Designing a minibinder for ribonuclease VapC19

The target is ribonuclease VapC19, from the Terrabacteria group, with this sequence: MKLIDTTIAVDHLRGEPAAAVLLAELINNGEEIAASELVRFELLAGVRESELAALEAFFSAVVWTLVTEDIARIGGRLARRYRSSHRGIDDVDYLIAATAIVVDADLLTTNVRHFPMFPDLQPPY

The starting design is a 63-residue minibinder: NAKHRFVYNAVLRFLRRGGVPEEEARRVAEIAGELAERGRPEDFFILSLVERALEIYEERRRQ

The two are predicted to dock like this:
């Protein structure tokens, strides 16, 4: 299972070829593509009216994860641990990191500097 | 095939959410899965597959 964040989703929706190749490879390997409902929130908050139909169709292809109590607790602990040494990390990023831990998923993001809890994390493109 | 199954399920979920009757939704989703199987990498963009599959479905129904 792969967990994408908003950066991967936006690249796909805007037609970035590298995102298309990445998602096609995952699909052809039979892997599920998961995302936090927080990513749904961010995408809906930023969507242009002309993009809404494509966005809703994209939503139908993703396995959505709830922000559970465990995710909230782990996300809060991550924020306490990294907030002073790594400024600029959003609360959403901590909760996405916590989601990846709880569901045992590999995180896919182009914004790797926001995930210091995963020191070996590399962008997939 | 994994790509066919992925696209079938995604399109089916999308059409169900849109209120399309189950039999129609399944037939269109099957066409979308076939298109994805034969298509280029960009052919997993779900809305494009839905639109193309709907066109084919309507054409077949008229024949």

The site is a largely helical surface. One stretch of the target runs from His12 to Asn28 and includes the nonpolar Leu13, Ala20, Leu23, Ala24 and Ile27. Another runs from Ala53 to Ala61, mixing alanines with Glu56, Phe58 and Ser60. The binder meets them with its first helix, the loop carrying Phe44 and Phe45, and the start of its third helix.

All structures and binding changes here are computed, not measured. Each candidate makes one substitution in the best design so far and is compared with it.

1. What would you expect from V50L, in the binder's third helix? Prediction: much weaker binding. Val50 has no consistent contact with the target, yet with leucine there the binder can no longer be placed reliably. The contacts do not explain this, though the larger side chain may disturb the binder's own packing.

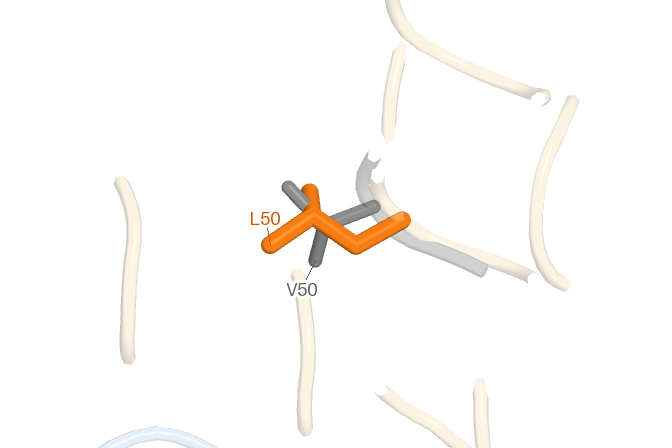
V50L overlaid on the earlier pose, with the old side chain gray and the new one orange; target residues, blue in close-ups, are too distant to appear. Each close-up shows one of several predicted models, with close polar atoms joined by dashes; the description keeps to bonds found in a majority of the models.

2. Is I46Y, at the start of the third helix, tolerated without loss of affinity? Prediction: no, much affinity is lost. Ile46 rests against the target's Ala57 and Ala61, while the tyrosine version has no dependable binding arrangement. Alanines let a partner come close to their helix, which may leave too little room for a long ring tipped with a hydroxyl.

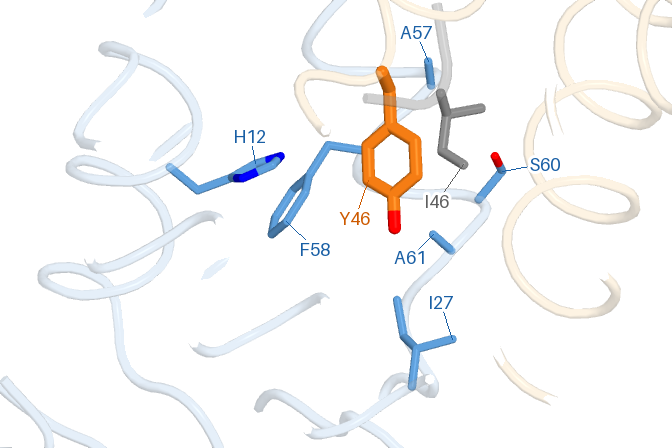
I46Y with target residues His12, Ile27, Ala57, Phe58, Ser60 and Ala61.

3. Is binding impaired by F6R, in the first helix? Prediction: yes, severely. Phe6 lies against the target's Ile27, Ile33 and Ala61, and with arginine the modelled complex becomes uncertain. A likely reason is that this nonpolar patch suits a hydrophobic ring and offers a charged group little compensation for leaving water.

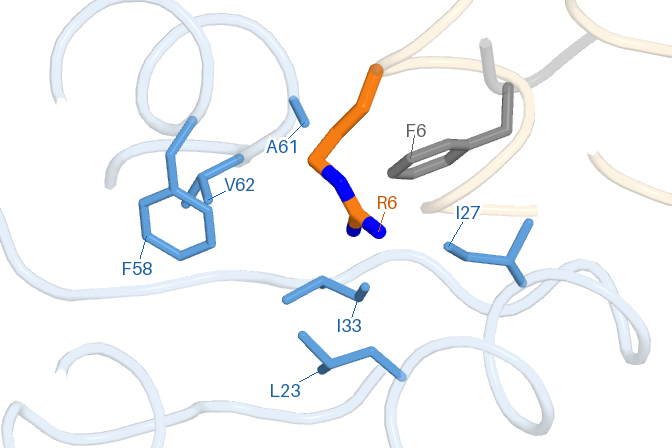
F6R overlaid on the earlier pose, near target residues including Ile27, Ile33 and Ala61.

4. What would you expect from F6L at the same position? Prediction: much weaker binding. Leucine keeps the position hydrophobic, but no convincing complex emerges once the ring against the target's Ile27, Ile33 and Ala61 is gone. Being nonpolar is apparently not enough, and phenylalanine's reach or flat shape may matter too.

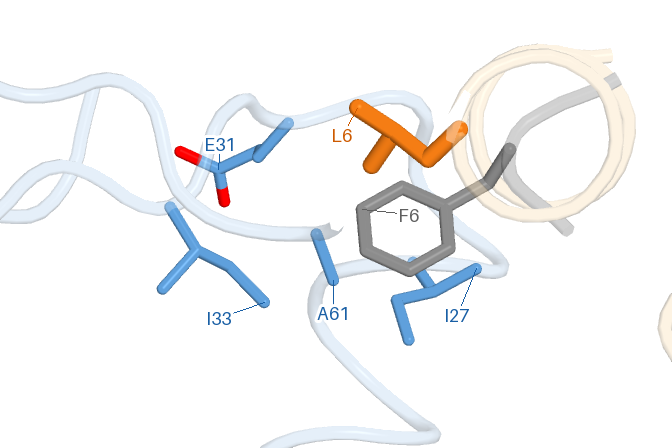
F6L overlaid on the earlier pose, with target residues Ile27, Glu31, Ile33 and Ala61.

5. Is F6A tolerated without loss of affinity? Prediction: no, affinity falls sharply. Alanine leaves only a methyl group where Phe6 covers the patch around the target's Ile27, and the binder's placement again becomes unreliable. Together, the substitutions here suggest a need for a large aromatic side chain.

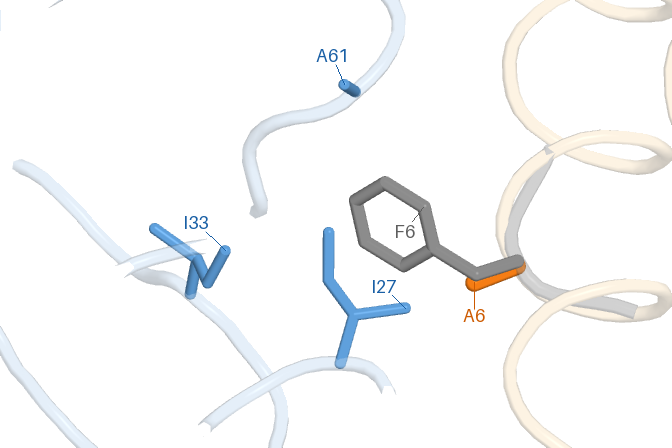
F6A overlaid on the earlier pose, with target residues Ile27, Ile33 and Ala61.

6. Is binding impaired by F14L, further along the first helix? Prediction: yes, greatly. Phe14 leans on the target's Glu56 and Ala57, and the leucine version yields no trustworthy arrangement. The broad ring probably covers this piece of helix better than a branched chain can. The starting design remains the best design so far.

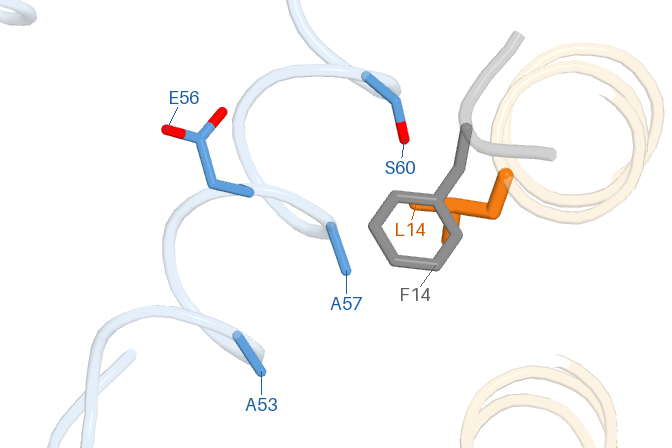
F14L overlaid on the earlier pose, with target residues Ala53, Glu56, Ala57 and Ser60.

7. What would you expect from F45H, in the binder's loop? Prediction: stronger binding. Phe45 presses against the target's His12, Leu13 and Ala54, whereas histidine only grazes them. Elsewhere, binder Pro41 gains contact with target Val21 and binder Leu47 with target Ala57, while binder Phe6 leaves target Ile33. The smaller, more polar ring may let the loop settle differently, so the benefit could be indirect. F45H is carried forward.

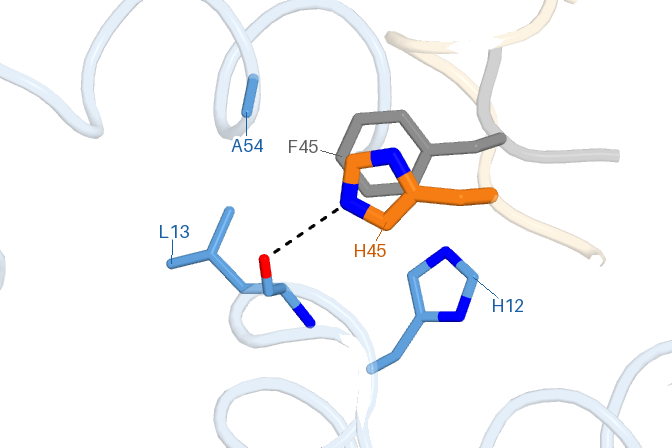
F45H with target residues His12, Leu13 and Ala54.

8. Is K3L, early in the first helix, tolerated without loss of affinity? Prediction: yes, and affinity even improves. Lys3 touches the target's Ile27. Leucine keeps that contact, adds Ala24 and makes a backbone hydrogen bond to Asn28, and an uncharged side chain plausibly suits this nonpolar surface better. Binder His45 also gains a hydrogen bond to the backbone of target His12, and the starting design's salt bridge from binder Arg17 to target Glu56 reappears. K3L is kept.

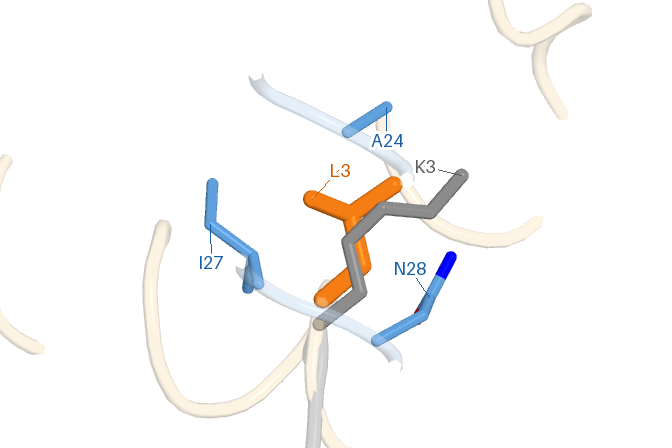
K3L with target residues Ala24, Ile27 and Asn28.

9. Is binding impaired by E42D, in the loop? Prediction: yes, it is impaired. Glu42 only brushes the target's Pro17, Ala20 and Val21. Aspartate, with the same charge on a shorter chain, settles against Pro17, but binder His45 loses its hydrogen bond to target His12. A small shift of the loop may cost more than the closer contact earns.

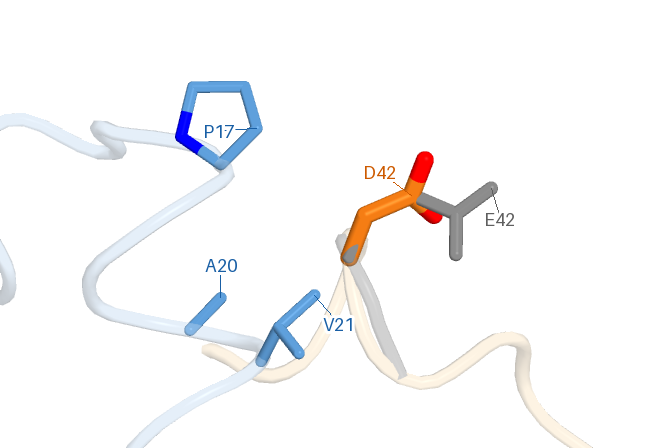
E42D with target residues Pro17, Ala20 and Val21.

10. What would you expect from L3D? Prediction: much weaker binding. Leu3 sits against the target's Ala24 and Ile27 and bonds through its backbone to Asn28, but with aspartate no reliable complex is found. Lysine's long carbon chain can still lie along Ile27, whereas aspartate probably holds its charge too close to that nonpolar surface.

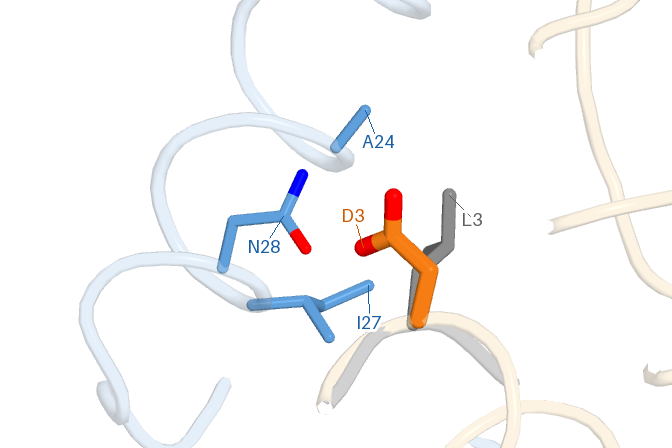
L3D overlaid on the earlier pose, with target residues Ala24, Ile27 and Asn28.

11. Is E42L tolerated without loss of affinity? Prediction: no, the loss is large. The target residues that Glu42 skims, Pro17, Ala20 and Val21, are all nonpolar, yet leucine leaves the binder without a well-defined position. Such light contacts do not account for the result. Glutamate may instead help the loop keep its shape.

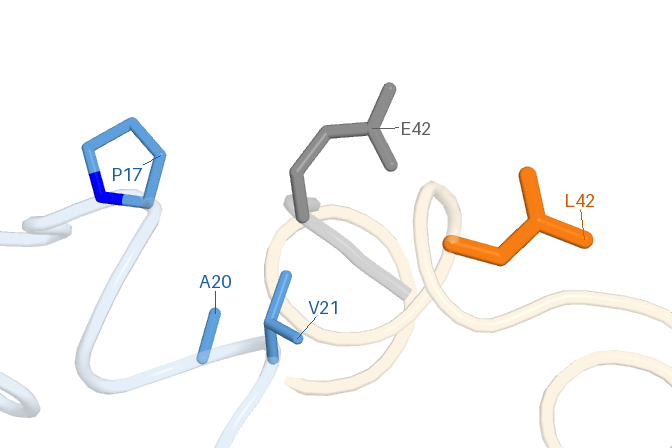
E42L overlaid on the earlier pose, with target residues Pro17, Ala20 and Val21.

12. Is binding impaired by A10N, in the first helix? Prediction: yes, severely. Alanine and asparagine each contact the target's Ala61, but after the substitution binder Phe44 loses touch with target Ala20. Alanine facing alanine implies a close approach, so a larger, polar amide may nudge the partners out of alignment.

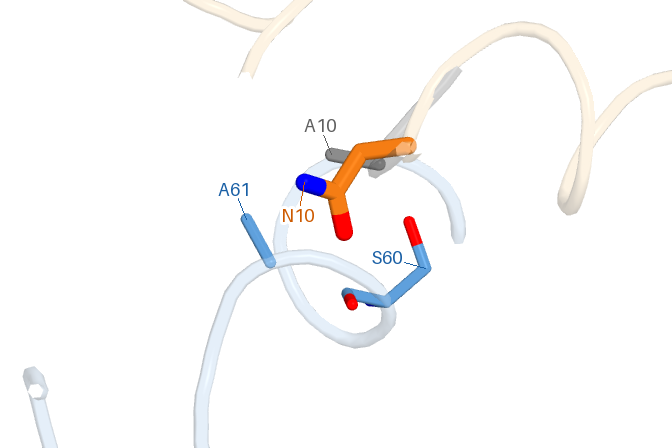
A10N with target residues Ser60 and Ala61.

13. What would you expect from I46D? Prediction: much weaker binding. In the best design so far, Ile46 makes a backbone hydrogen bond to the target's His12 and nestles against Ala57 and Ala61. With aspartate, the docking becomes uncertain. Burying a charge against alanines is probably costly, and the earlier tyrosine result suggests that shape matters here as well.

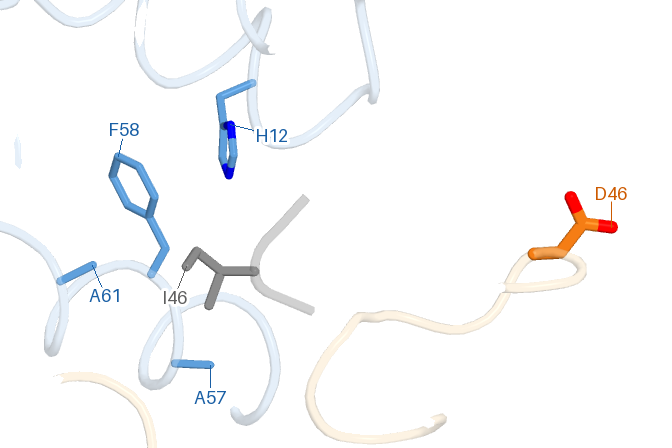
I46D overlaid on the earlier pose, with target residues His12, Ala57, Phe58 and Ala61.

14. Is F14L tolerated now that the binder carries Leu3 and His45? Prediction: no, affinity is lost. Leucine keeps the ring's contacts with the target's Glu56 and Ala57, but the hydrogen bond from binder His45 to target His12 disappears. The drop is milder than before, perhaps because the rest of the interface now offers more support. Phe14 stays.

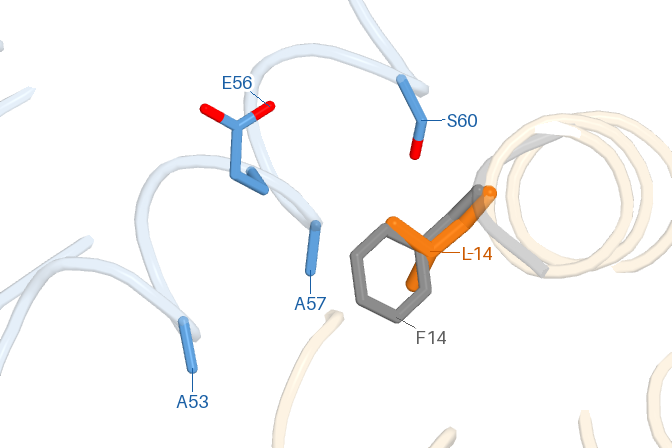
F14L with target residues Ala53, Glu56, Ala57 and Ser60.

15. Is binding impaired by L47P, near the start of the third helix? Prediction: not at all, it is greatly enhanced. Proline touches the target's Ala54 just as leucine does, and neighbouring binder Ile46 gains packing against target His12. Proline disrupts the middle of a helix but often fits its first turn, and here its restricted backbone may hold the adjoining loop in a useful shape. L47P is carried forward.

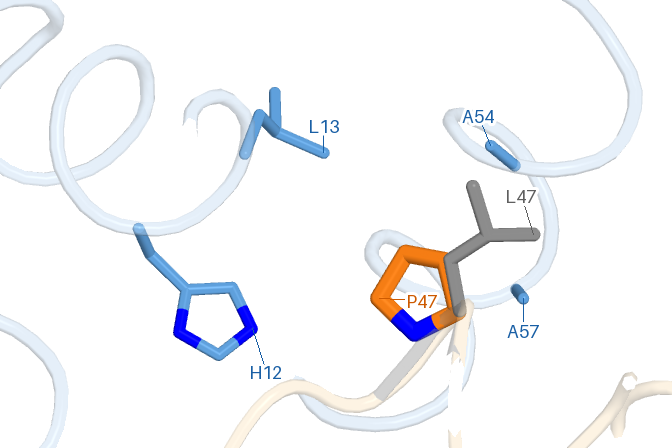
L47P with target residues His12, Leu13, Ala54 and Ala57.

16. What would you expect from A2L, at the tip of the first helix? Prediction: roughly unchanged binding. Ala2 scarcely reaches the target's Ile27 and Asn28, while leucine makes firmer contact with Asn28. A hydrophobic group meeting a polar residue at the rim probably adds little, and the substitution is not kept.

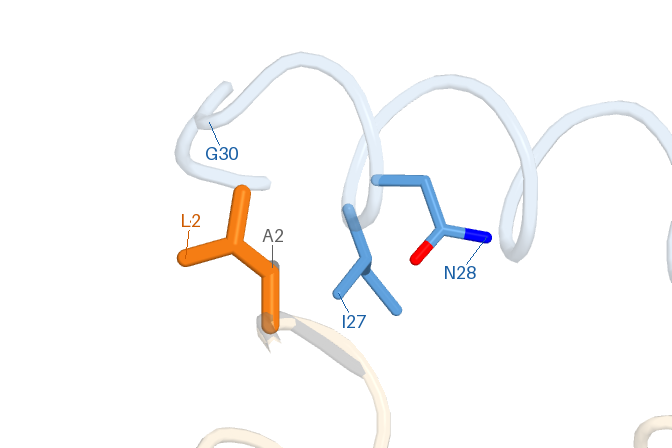
A2L with target residues Ile27, Asn28 and Gly30.

17. Is D43E, in the loop, tolerated without loss of affinity? Prediction: yes, with affinity about the same. Either acid makes only glancing contact with the target's Ala20, so the extra length seems to find nothing new to hold. The binder retains Asp43.

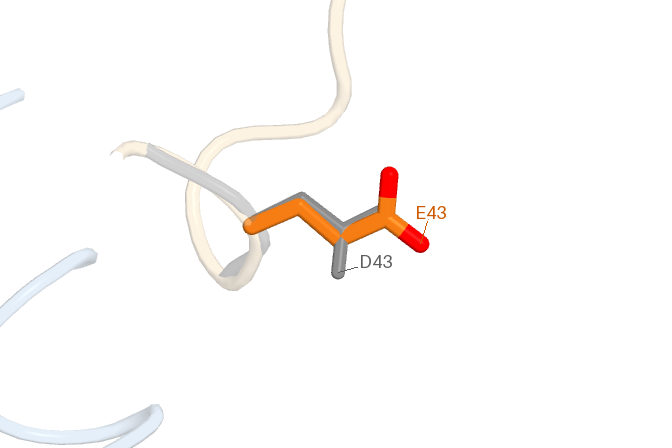
D43E, with no target residue near enough to be drawn.

18. Is binding impaired by F44H, next along the loop? Prediction: yes, greatly. Phe44 spans the target's His12, Ala20, Leu23, Ala24 and Ile27, of which histidine keeps only Ala24. Binder His45 also loses packing against target Leu13, as does binder Ile46 against target His12. New contacts from binder Glu42 to target Pro17 and binder Ile46 to target Leu23 do not compensate. Unlike position 45, this spot appears to need the larger, nonpolar ring.

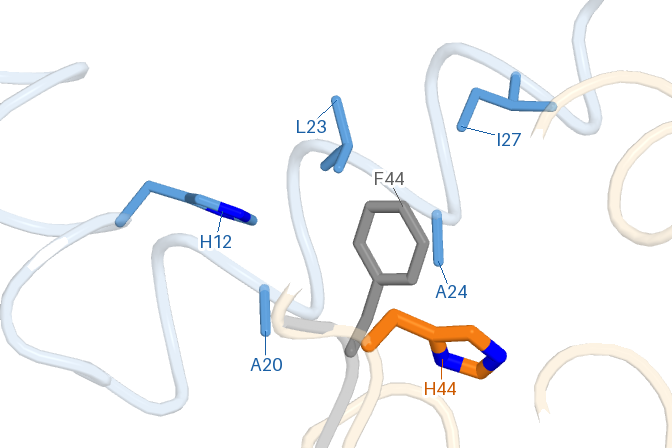
F44H with target residues His12, Ala20, Leu23, Ala24 and Ile27.

19. What would you expect from E42Y? Prediction: much weaker binding. Glutamate's faint touch on the target's Pro17, Ala20 and Val21 gives way to no lasting contact, and binder Ile46 stops packing against target His12 and Ala57. With aspartate and leucine also faring worse, glutamate's combination of length and charge may support the loop's geometry.

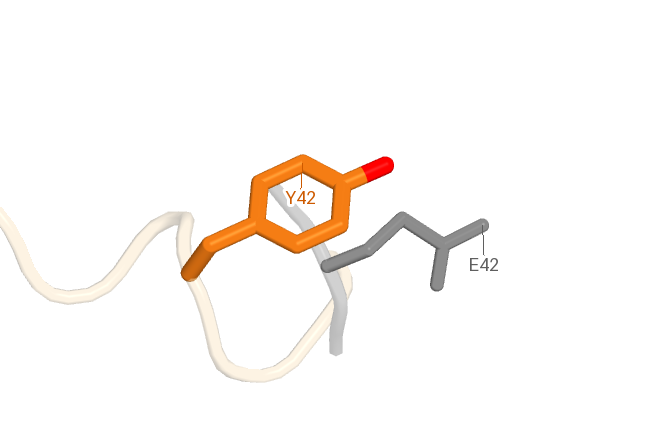
E42Y with the old binder overlaid on the new pose and no target residue near enough to be drawn.

The best design overall carries K3L/F45H/L47P and is predicted to bind much more strongly than the starting design, with a confidently modelled interface: NALHRFVYNAVLRFLRRGGVPEEEARRVAEIAGELAERGRPEDFHIPSLVERALEIYEERRRQ

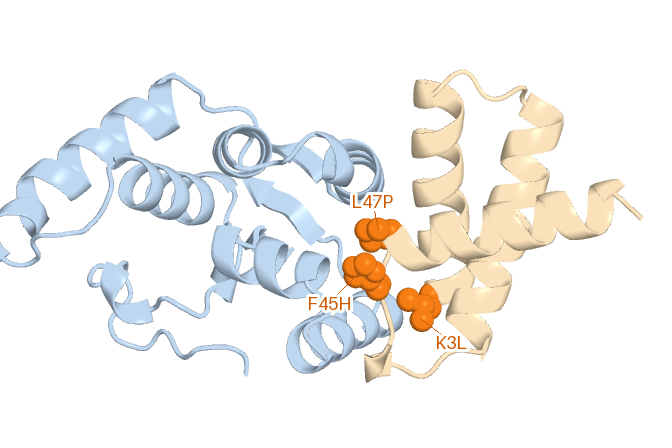
The whole final complex, with the target pale blue, the binder pale orange and the K3L/F45H/L47P side chains as orange spheres.

So what does this target want from a binder? Along the first helix, the predictions favor closely fitted nonpolar side chains: leucine at position 3 against target Ile27, phenylalanine at 6 against Ile27 and Ala61, a small alanine at 10 against Ala61, and phenylalanine at 14 over Glu56 and Ala57. Binder Arg13 adds a hydrogen bond to the backbone of target Ser60, and binder Arg17 a salt bridge to target Glu56, though no candidate tests either.

Around the loop, the predictions favor phenylalanine at 44 for the patch around target Leu23, and histidine at 45, which in the final model hydrogen-bonds to the backbone of target His12 and Leu13. Isoleucine at 46 fits against target His12, Ala57 and Phe58, and proline at 47, beside target Ala54, brings the largest predicted gain.

They argue against replacing the phenylalanines at binder positions 6, 14 and 44, putting aspartate at 3 or 46, or introducing larger polar groups at 10 or 46. They also favor leaving binder Glu42 and Val50 alone, since a residue that hardly meets the target is not necessarily free to change.